# Fitting a minibinder to a glyoxalase-like domain

This site mixes arginines with nonpolar side chains across strands and loops. A binder must cover the greasy patches while compensating the charged groups it takes out of water. The target is a glyoxalase-like domain-containing protein from Actinomycetes.

Target sequence: MTFAVDPEASARWWGEVLNVPVNLDVDGDSVYAWVMVAGVEYGWHQADDERNPRGRSPVVYWAVDDLDAARKHLLDAGAVHHRGPLQVAPSRRICQLIDPFGTCVGLEGP

Starting 84-residue minibinder: GDIELYVRPSEESRPYYKPFIEELAELLGNGDYDALEEVIESLIDATKEEWTAKDEQDGDDATIRKYNLDLDGKDVEIYLIEYN

Computed backbone of the complex, before any changes:
Amino acid sequence: MTFAVDPEASARWWGEVLNVPVNLDVDGDSVYAWVMVAGVEYGWHQADDERNPRGRSPVVYWAVDDLDAARKHLLDAGAVHHRGPLQVAPSRRICQLIDPFGTCVGLEGP
Amino acid sequence: GDIELYVRPSEESRPYYKPFIEELAELLGNGDYDALEEVIESLIDATKEEWTAKDEQDGDDATIRKYNLDLDGKDVEIYLIEYN
């Protein structure tokens, strides 16, 4: 679960990038938004906490078949470069991007 | 430099190691790097590898320390990645 200034906007951007439906739960001023990817929930909750890519670990990593292609897709959609690619195993690289809402996200793959 | 915690498998919803990973993340966020490695190294089955890799975008080196752990019979890989 990720804490976000605007959970609905974050979830809508990722829903479009991942081509999956967005779900919302609103309780007063508290908003939770989520998507389902391969049976796993990825959610954004209204934050009092600062989200800071440099100060947060671990980062959520998405497994992809082609790191360069996935990285280009996210950059084209409005994400910005943060770190990598970095070879961490013979057939695995990682990189990090910042989504348009300041959340650091990782990619892992060849 | 900054130190990043990277964990495999990357399924954060698995309850058996999520609290442990959250403890490591808290130590990392506080800058308690010696304590973080001490916690990891206290595990009987942990093994450690260390090497340098180059950031393909910047050309800067990163130091990677990898620990292979057995947590409740499951293989978990923890990487501490120190960027310049």
């Amino acid at each position: 679960m990720t804490f976000a200034v605007d959970p609905e906007a974050s979830a809508r951007w990722w829903g479009e990038v991942l081509n999956v439906p967005v779900n919302l739960d609103v309780d007063g001023d508290s908003v939770y938004a989520w998507v389902m990817v391969a049976g796993v929930e990825y959610g954004w909750h209204q934050a009092d906490d600062e989200r800071n890519p440099r100060g947060r670990s671990p980062v959520v990593y998405w497994a992809v078949d082609d790191l360069d292609a996935a990285r280009k897709h996210l950059l084209d959609a409005g994400a910005v470069h943060h770190r990598g690619p970095l070879q961490v195993a013979p057939s695995r690289r990682i990189c990090q991007l910042i989504d348009p809402f300041g959340t650091c996200v990782g990619l892992e793959g060849p | 430099g900054d130190i990043e915690l990277y964990v495999r498998p990357s399924e954060e919803s698995r309850p058996y190691y999520k609290p442990f990973i959250e403890e490591l993340a808290e130590l990392l966020g506080n800058g308690d790097y010696d304590a973080l490695e001490e916690v990891i190294e206290s595990l009987i089955d942990a093994t450690k590898e260390e090497w340098t890799a180059k950031d393909e975008q910047d050309g800067d080196d990163a130091t990677i320390r990898k620990y292979n752990l057995d947590l409740d019979g499951k293989d978990v890989e923890i990487y501490l990645i120190e960027y310049n």

All structures and outcomes here are computed, with a model's scoring standing in for experiment. Each variant is built on and compared with the incumbent, the best design so far. Residues belong to the binder unless marked as the target's.

## 1. A53Y

Ala53, on strand 2, grazes target Leu86 and Gln87. What does A53Y do?

Prediction: Computed affinity is essentially unchanged, so the starting design stays. Tyrosine packs against both residues, but the binder shifts and loses its hold on target Gly84 and a backbone hydrogen bond to target Pro85, perhaps cancelling the gain.

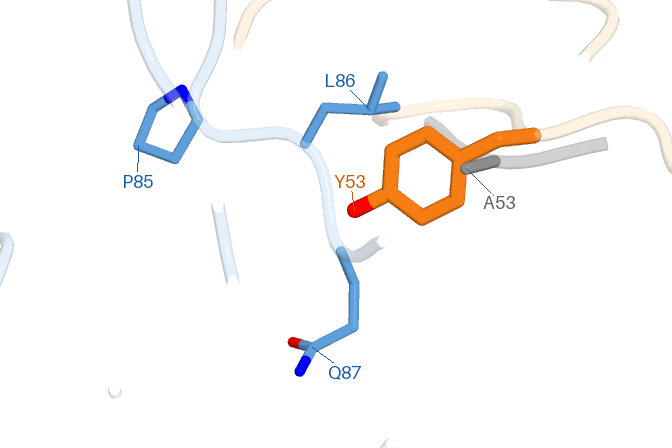
A53Y beside target Pro85, Leu86 and Gln87, with the old side chain gray, the new one orange and target residues blue. The close-ups each come from a single predicted structure, whose polar contacts are dashed; a bond that most other predictions lack is treated as absent in the text.

## 2. E4V, Y6E, R8Y

On strand 1, Glu4 hydrogen-bonds to target Gln96. Tyr6 packs against target Tyr61 and Ile94, and both Tyr6 and Arg8 engage target Arg92 and Glu108. How do E4V, Y6E and R8Y fare?

Prediction: Predicted affinity falls, and the model cannot place the binder reliably. Rewriting so much of this strand's contact face probably removes an anchor, though no mutation is isolated.

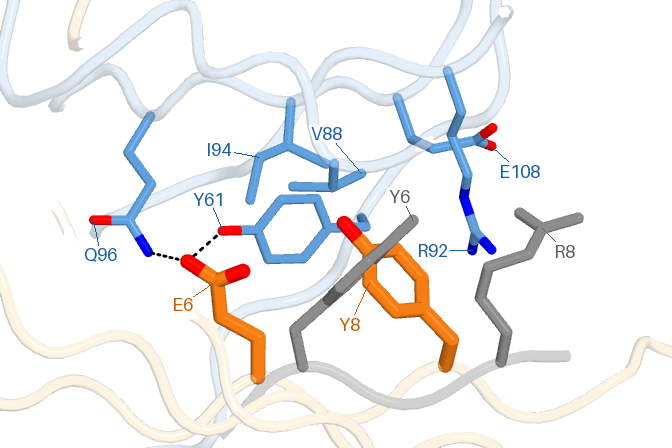
Y6E and R8Y with target Tyr61, Val88, Arg92, Ile94, Gln96 and Glu108.

## 3. E77K

Glu77, on strand 4, forms a salt bridge with target Arg92. What follows from E77K?

Prediction: The reversal is expected to hurt. Lysine finds no lasting partner, plausibly because it shares the arginine's positive charge.

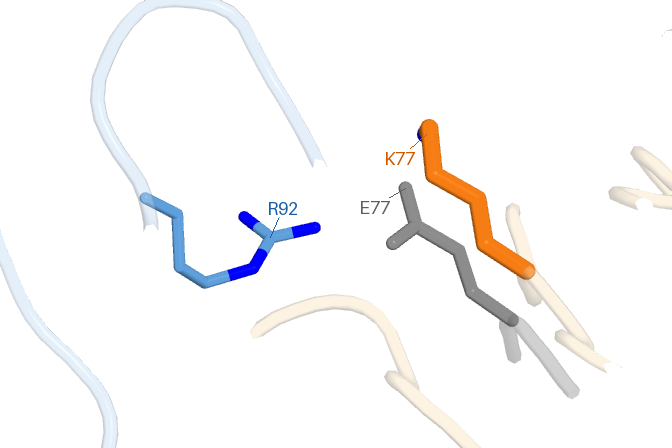
E77K near target Arg92.

## 4. L5F, Y6I, Y79M

Leu5 has no stable target contact, while Tyr6 and strand 4's Tyr79 both hydrogen-bond to target Arg92. What about L5F, Y6I and Y79M?

Prediction: The calculation disfavors them and leaves the binding mode uncertain. Losing both hydroxyls may matter, as may the added bulk at position 5.

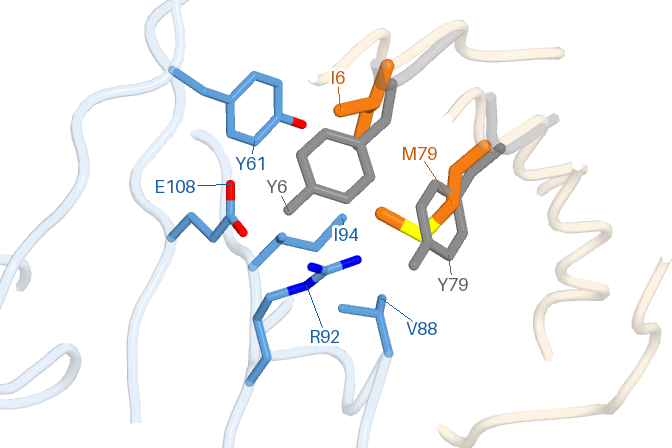
Y6I and Y79M with target Tyr61, Val88, Arg92, Ile94 and Glu108.

## 5. Y79F

Y79F removes only the hydroxyl that bonds to target Arg92. Does it matter?

Prediction: The mutation is predicted to diminish binding. Phenylalanine packs against target Val88, which apparently cannot make up for the missing hydrogen bond.

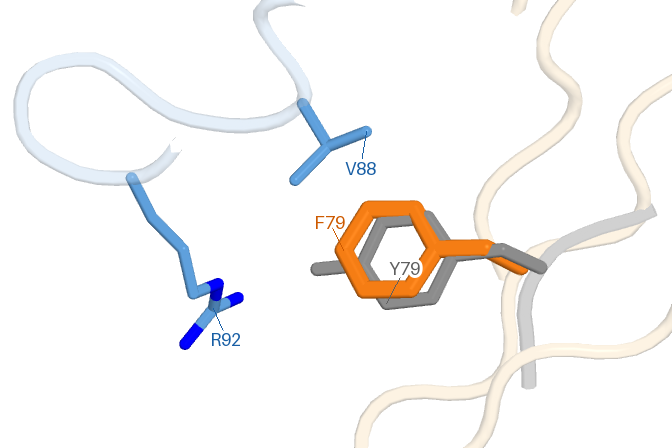
Y79F near target Val88 and Arg92.

## 6. L5Y

Leu5 lies within strand 1 without consistently touching the target. What does L5Y bring?

Prediction: The variant is inferior by the score, with no dependable docking. Contacts do not explain this; a larger ring may disturb the binder's own packing.

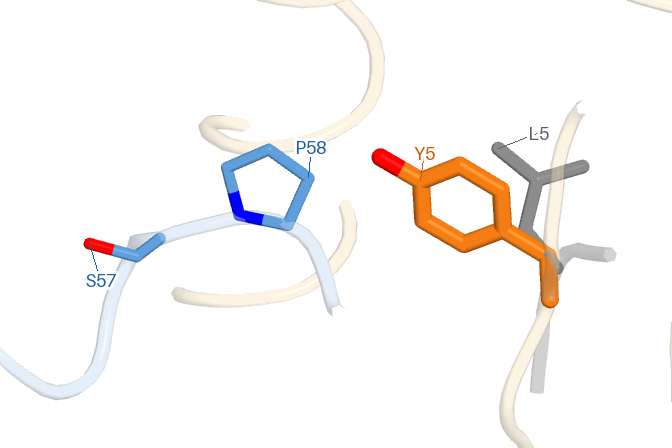
L5Y near target Ser57 and Pro58.

## 7. L5P, L28F, E56P

Leu5 and helix 1's Leu28 lack stable target contacts. Loop residue Glu56 shares a backbone hydrogen bond with target Pro85 and pairs with target Arg93. How do L5P, L28F and E56P perform?

Prediction: Predicted affinity falls sharply, and the complex becomes uncertain. Proline lacks a backbone NH, so it could disrupt either strand or loop; the individual effects are unresolved.

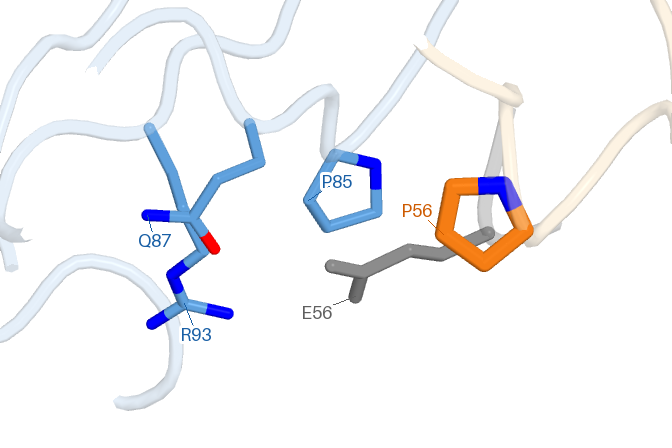
E56P with target Pro85, Gln87 and Arg93.

## 8. G31E

Gly31 sits in a loop, clear of the target. What is the effect of G31E?

Prediction: It is expected to help, and the variant becomes the incumbent. Glu31 stays out of contact, but Asp58 gains a hydrogen bond to target His81, Tyr6 packs against target Glu108, and Tyr79 against target Val88. The effect seems indirect, perhaps a steadier loop or better overall charge.

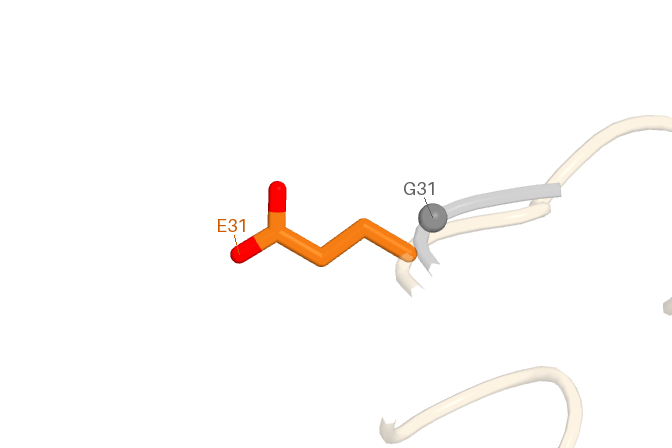
G31E, with no target residue near enough to draw.

## 9. E4D, A25E, E38K

Glu4 now engages target Arg83 as well as Gln96. Ala25, on helix 1, rests against target Pro58; Glu38, on helix 2, has no partner. What do E4D, A25E and E38K yield?

Prediction: The score is about level, and the incumbent stays. Asp4 adds a salt bridge to target Arg56 and Glu25 keeps the proline contact, while Asp2 loses packing against target Arg83. The extra bridge brings no evident net gain.

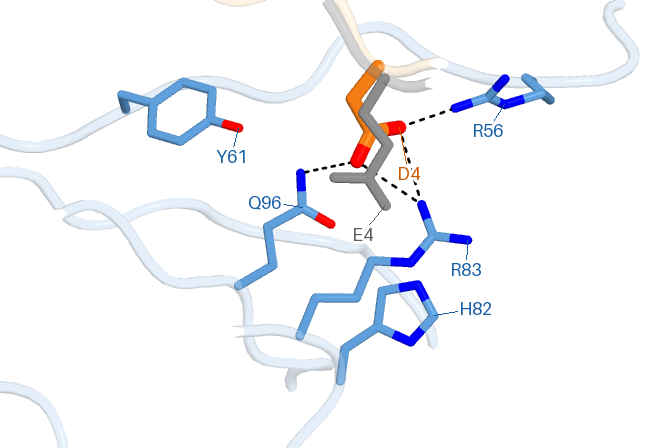
E4D with target Arg56, Tyr61, His82, Arg83 and Gln96.

## 10. E4D

What if E4D alone shortens the acid facing target Arg83 and Gln96?

Prediction: Computed affinity holds steady, so the mutation is not adopted. Aspartate retains both partners, suggesting that either length can reach.

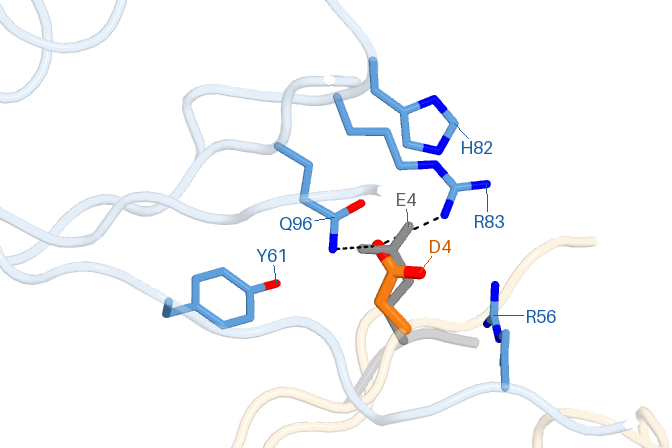
E4D amid target Arg56, Tyr61, His82, Arg83 and Gln96.

## 11. E4D, R8H, W51F

Besides Glu4's contacts, consider Arg8, which pairs with target Glu108 but lies near like-charged target Arg92, and strand 2's Trp51, which covers target Val88. How do E4D, R8H and W51F compare?

Prediction: The calculation has no clear preference, and the incumbent remains. Asp4 keeps its polar contacts, His8 hydrogen-bonds to both of Arg8's neighbors, and Phe51 still covers the valine. Each seems an adequate substitute.

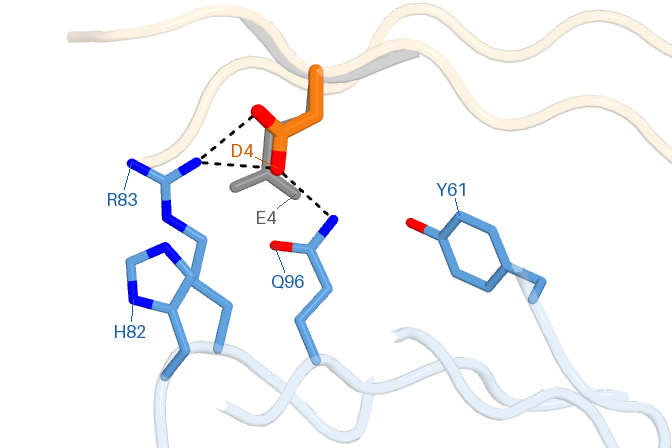
E4D with target Tyr61, His82, Arg83 and Gln96.

## 12. R8V, A62S, Y79F

Arg8 and Tyr79 both meet target Arg92, while Ala62, on strand 3, touches target Leu86. What happens with R8V, A62S and Y79F?

Prediction: This combination is expected to hurt. Ser62 keeps its contact, but Val8 only brushes target Arg92 and Phe79 cannot hydrogen-bond to it. Y79F was disfavored alone, so it probably contributes.

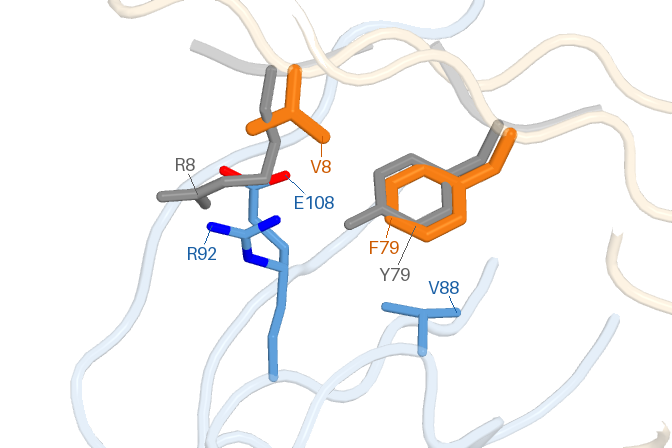
R8V and Y79F with target Val88, Arg92 and Glu108.

## 13. E56D

Glu56 holds target Pro85 and forms a salt bridge with target Arg93. How does E56D fare?

Prediction: Predicted affinity falls. The proline contacts survive but the salt bridge disappears, probably because aspartate is one carbon too short.

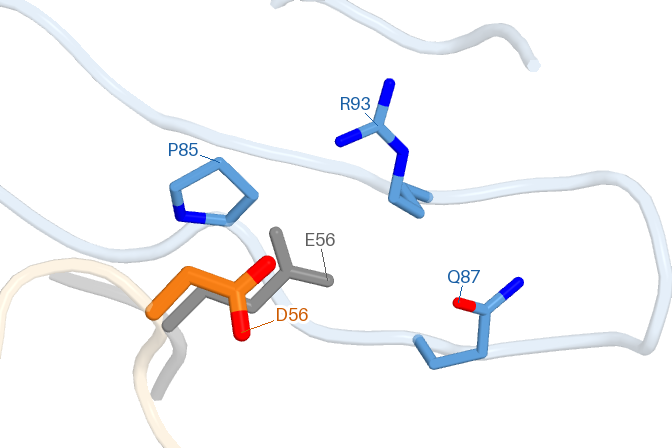
E56D with target Pro85, Gln87 and Arg93.

## 14. Q57V

Loop residue Gln57 hydrogen-bonds to target Arg71 and packs against target His81. What does Q57V do?

Prediction: Modelled binding is comparable, and the incumbent stands. Valine keeps only the packing, so the hydrogen bond appears dispensable.

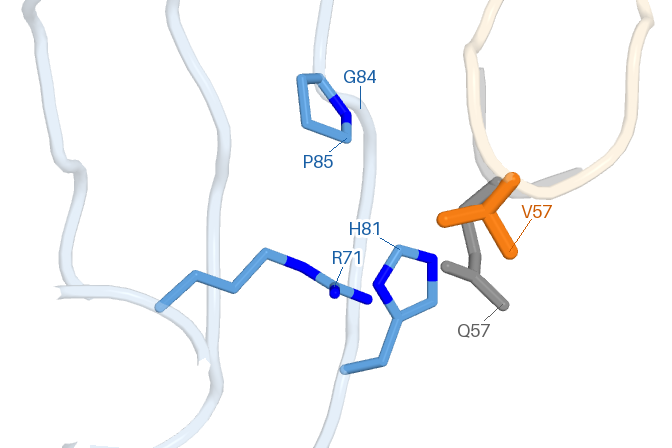
Q57V with target Arg71, His81, Gly84 and Pro85.

## 15. R8H, Y17N, D58S

Arg8 lies between target Arg92 and Glu108. In the loops, Tyr17 has no stable target contact and Asp58 bonds to target His81. What comes of R8H, Y17N and D58S?

Prediction: The variant is superior by the score and becomes the incumbent. His8 hydrogen-bonds to both neighbors, while Asn17 and Ser58 make no lasting contact. Relieving arginine–arginine repulsion may help, but variant 11 also carries R8H without a gain, so the credit is unclear.

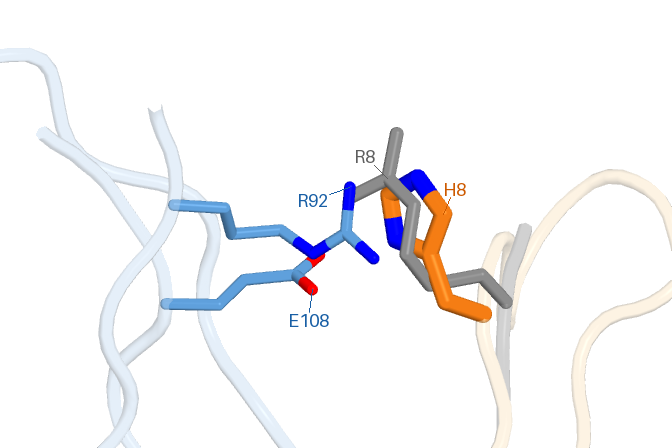
R8H with target Arg92 and Glu108.

## 16. L5W, D55M, I64M

Leu5 now skims target Tyr61. Asp55, on strand 2, bonds to target Gly84's backbone, and Ile64, on strand 3, brushes target Gln87 and Val88. How do L5W, D55M and I64M perform?

Prediction: They are strongly disfavored by the calculation, which finds no trustworthy arrangement. Crowding at position 5 and the loss of Asp55's hydrogen bond are possible causes.

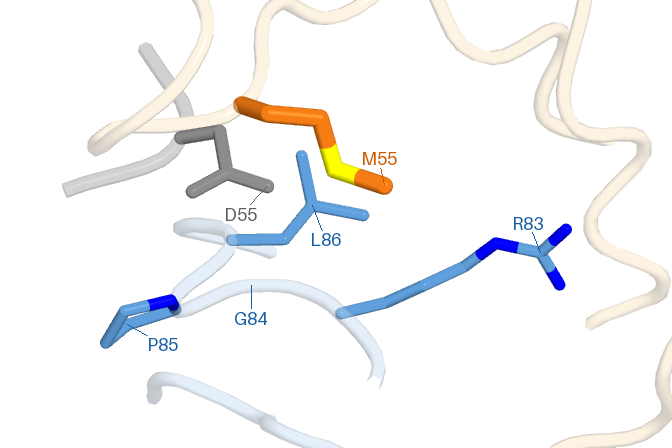
D55M with target Arg83, Gly84, Pro85 and Leu86.

## 17. L28Y

Leu28 has no regular contact with the target. What does L28Y change?

Prediction: Computed affinity is much the same, so the incumbent stays. Tyr28 packs along target Arg56, Ser57 and Pro58 and hydrogen-bonds to the arginine, which Asp2 and the Ile3 backbone also engage. Why these additions bring no clear gain is unexplained.

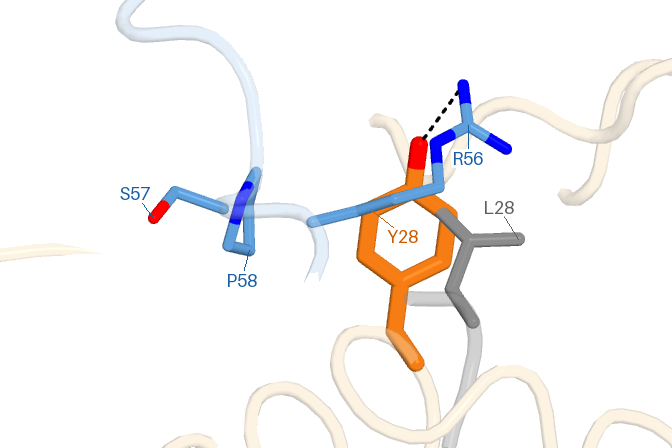
L28Y with target Arg56, Ser57 and Pro58.

## 18. E4D, L28Y, A46V

Glu4 pairs with target Arg83, while Leu28 and loop residue Ala46 lack stable target contacts. What results from E4D, L28Y and A46V?

Prediction: Together they are predicted to boost binding, giving a new incumbent. Asp4 trades its salt bridge for hydrogen bonds to target Tyr61 and Gln96, Tyr28 again lies along the target's Arg56 loop, and Val46 stays out of contact. E4D and L28Y were each neutral alone, so they may cooperate, or A46V may act indirectly.

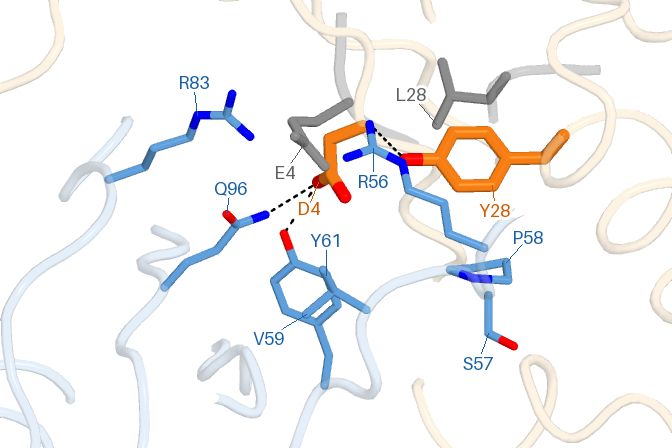
E4D and L28Y with target Arg56, Ser57, Pro58, Val59, Tyr61, Arg83 and Gln96.

## The best design

Variant 18 is best overall, with a confidently modelled interface and a score far superior to the start's. It carries E4D, R8H, Y17N, L28Y, G31E, A46V and D58S.

Final sequence: GDIDLYVHPSEESRPYNKPFIEELAELYGNEDYDALEEVIESLIDVTKEEWTAKDEQSGDDATIRKYNLDLDGKDVEIYLIEYN

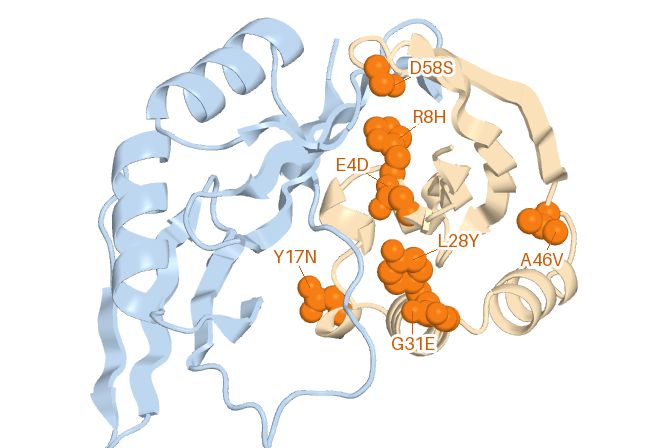
The final complex, with the target pale blue, the binder pale orange and side chains that differ from the start as orange spheres.

## What this target wants

The predictions favor polar partners around target Arg92: an acid at position 77, a tyrosine hydroxyl at 79, and Tyr6 and His8, which also engage target Glu108. They prefer glutamate at 56, long enough to reach target Arg93, beside Asp55 holding target Gly84's backbone.

In the best model, Asp2 pairs with target Arg56 and Arg83, Asp4 bonds to target Tyr61 and Gln96, and Tyr28 covers the target's Arg56 loop. Nonpolar packing comes from Ala53, Ala62, Ile64, Ile81 and Tyr83 around target Leu86, and from an aromatic ring at 51 over target Val88.

The calculations argue against lysine at 77, phenylalanine at 79 and aspartate at 56. They also favor keeping Leu5 and Tyr6: every variant replacing either loses a reliable binding mode, although only L5Y is tested alone. Added contacts do not guarantee higher predicted affinity, and a mutation away from the interface, such as G31E, can raise it.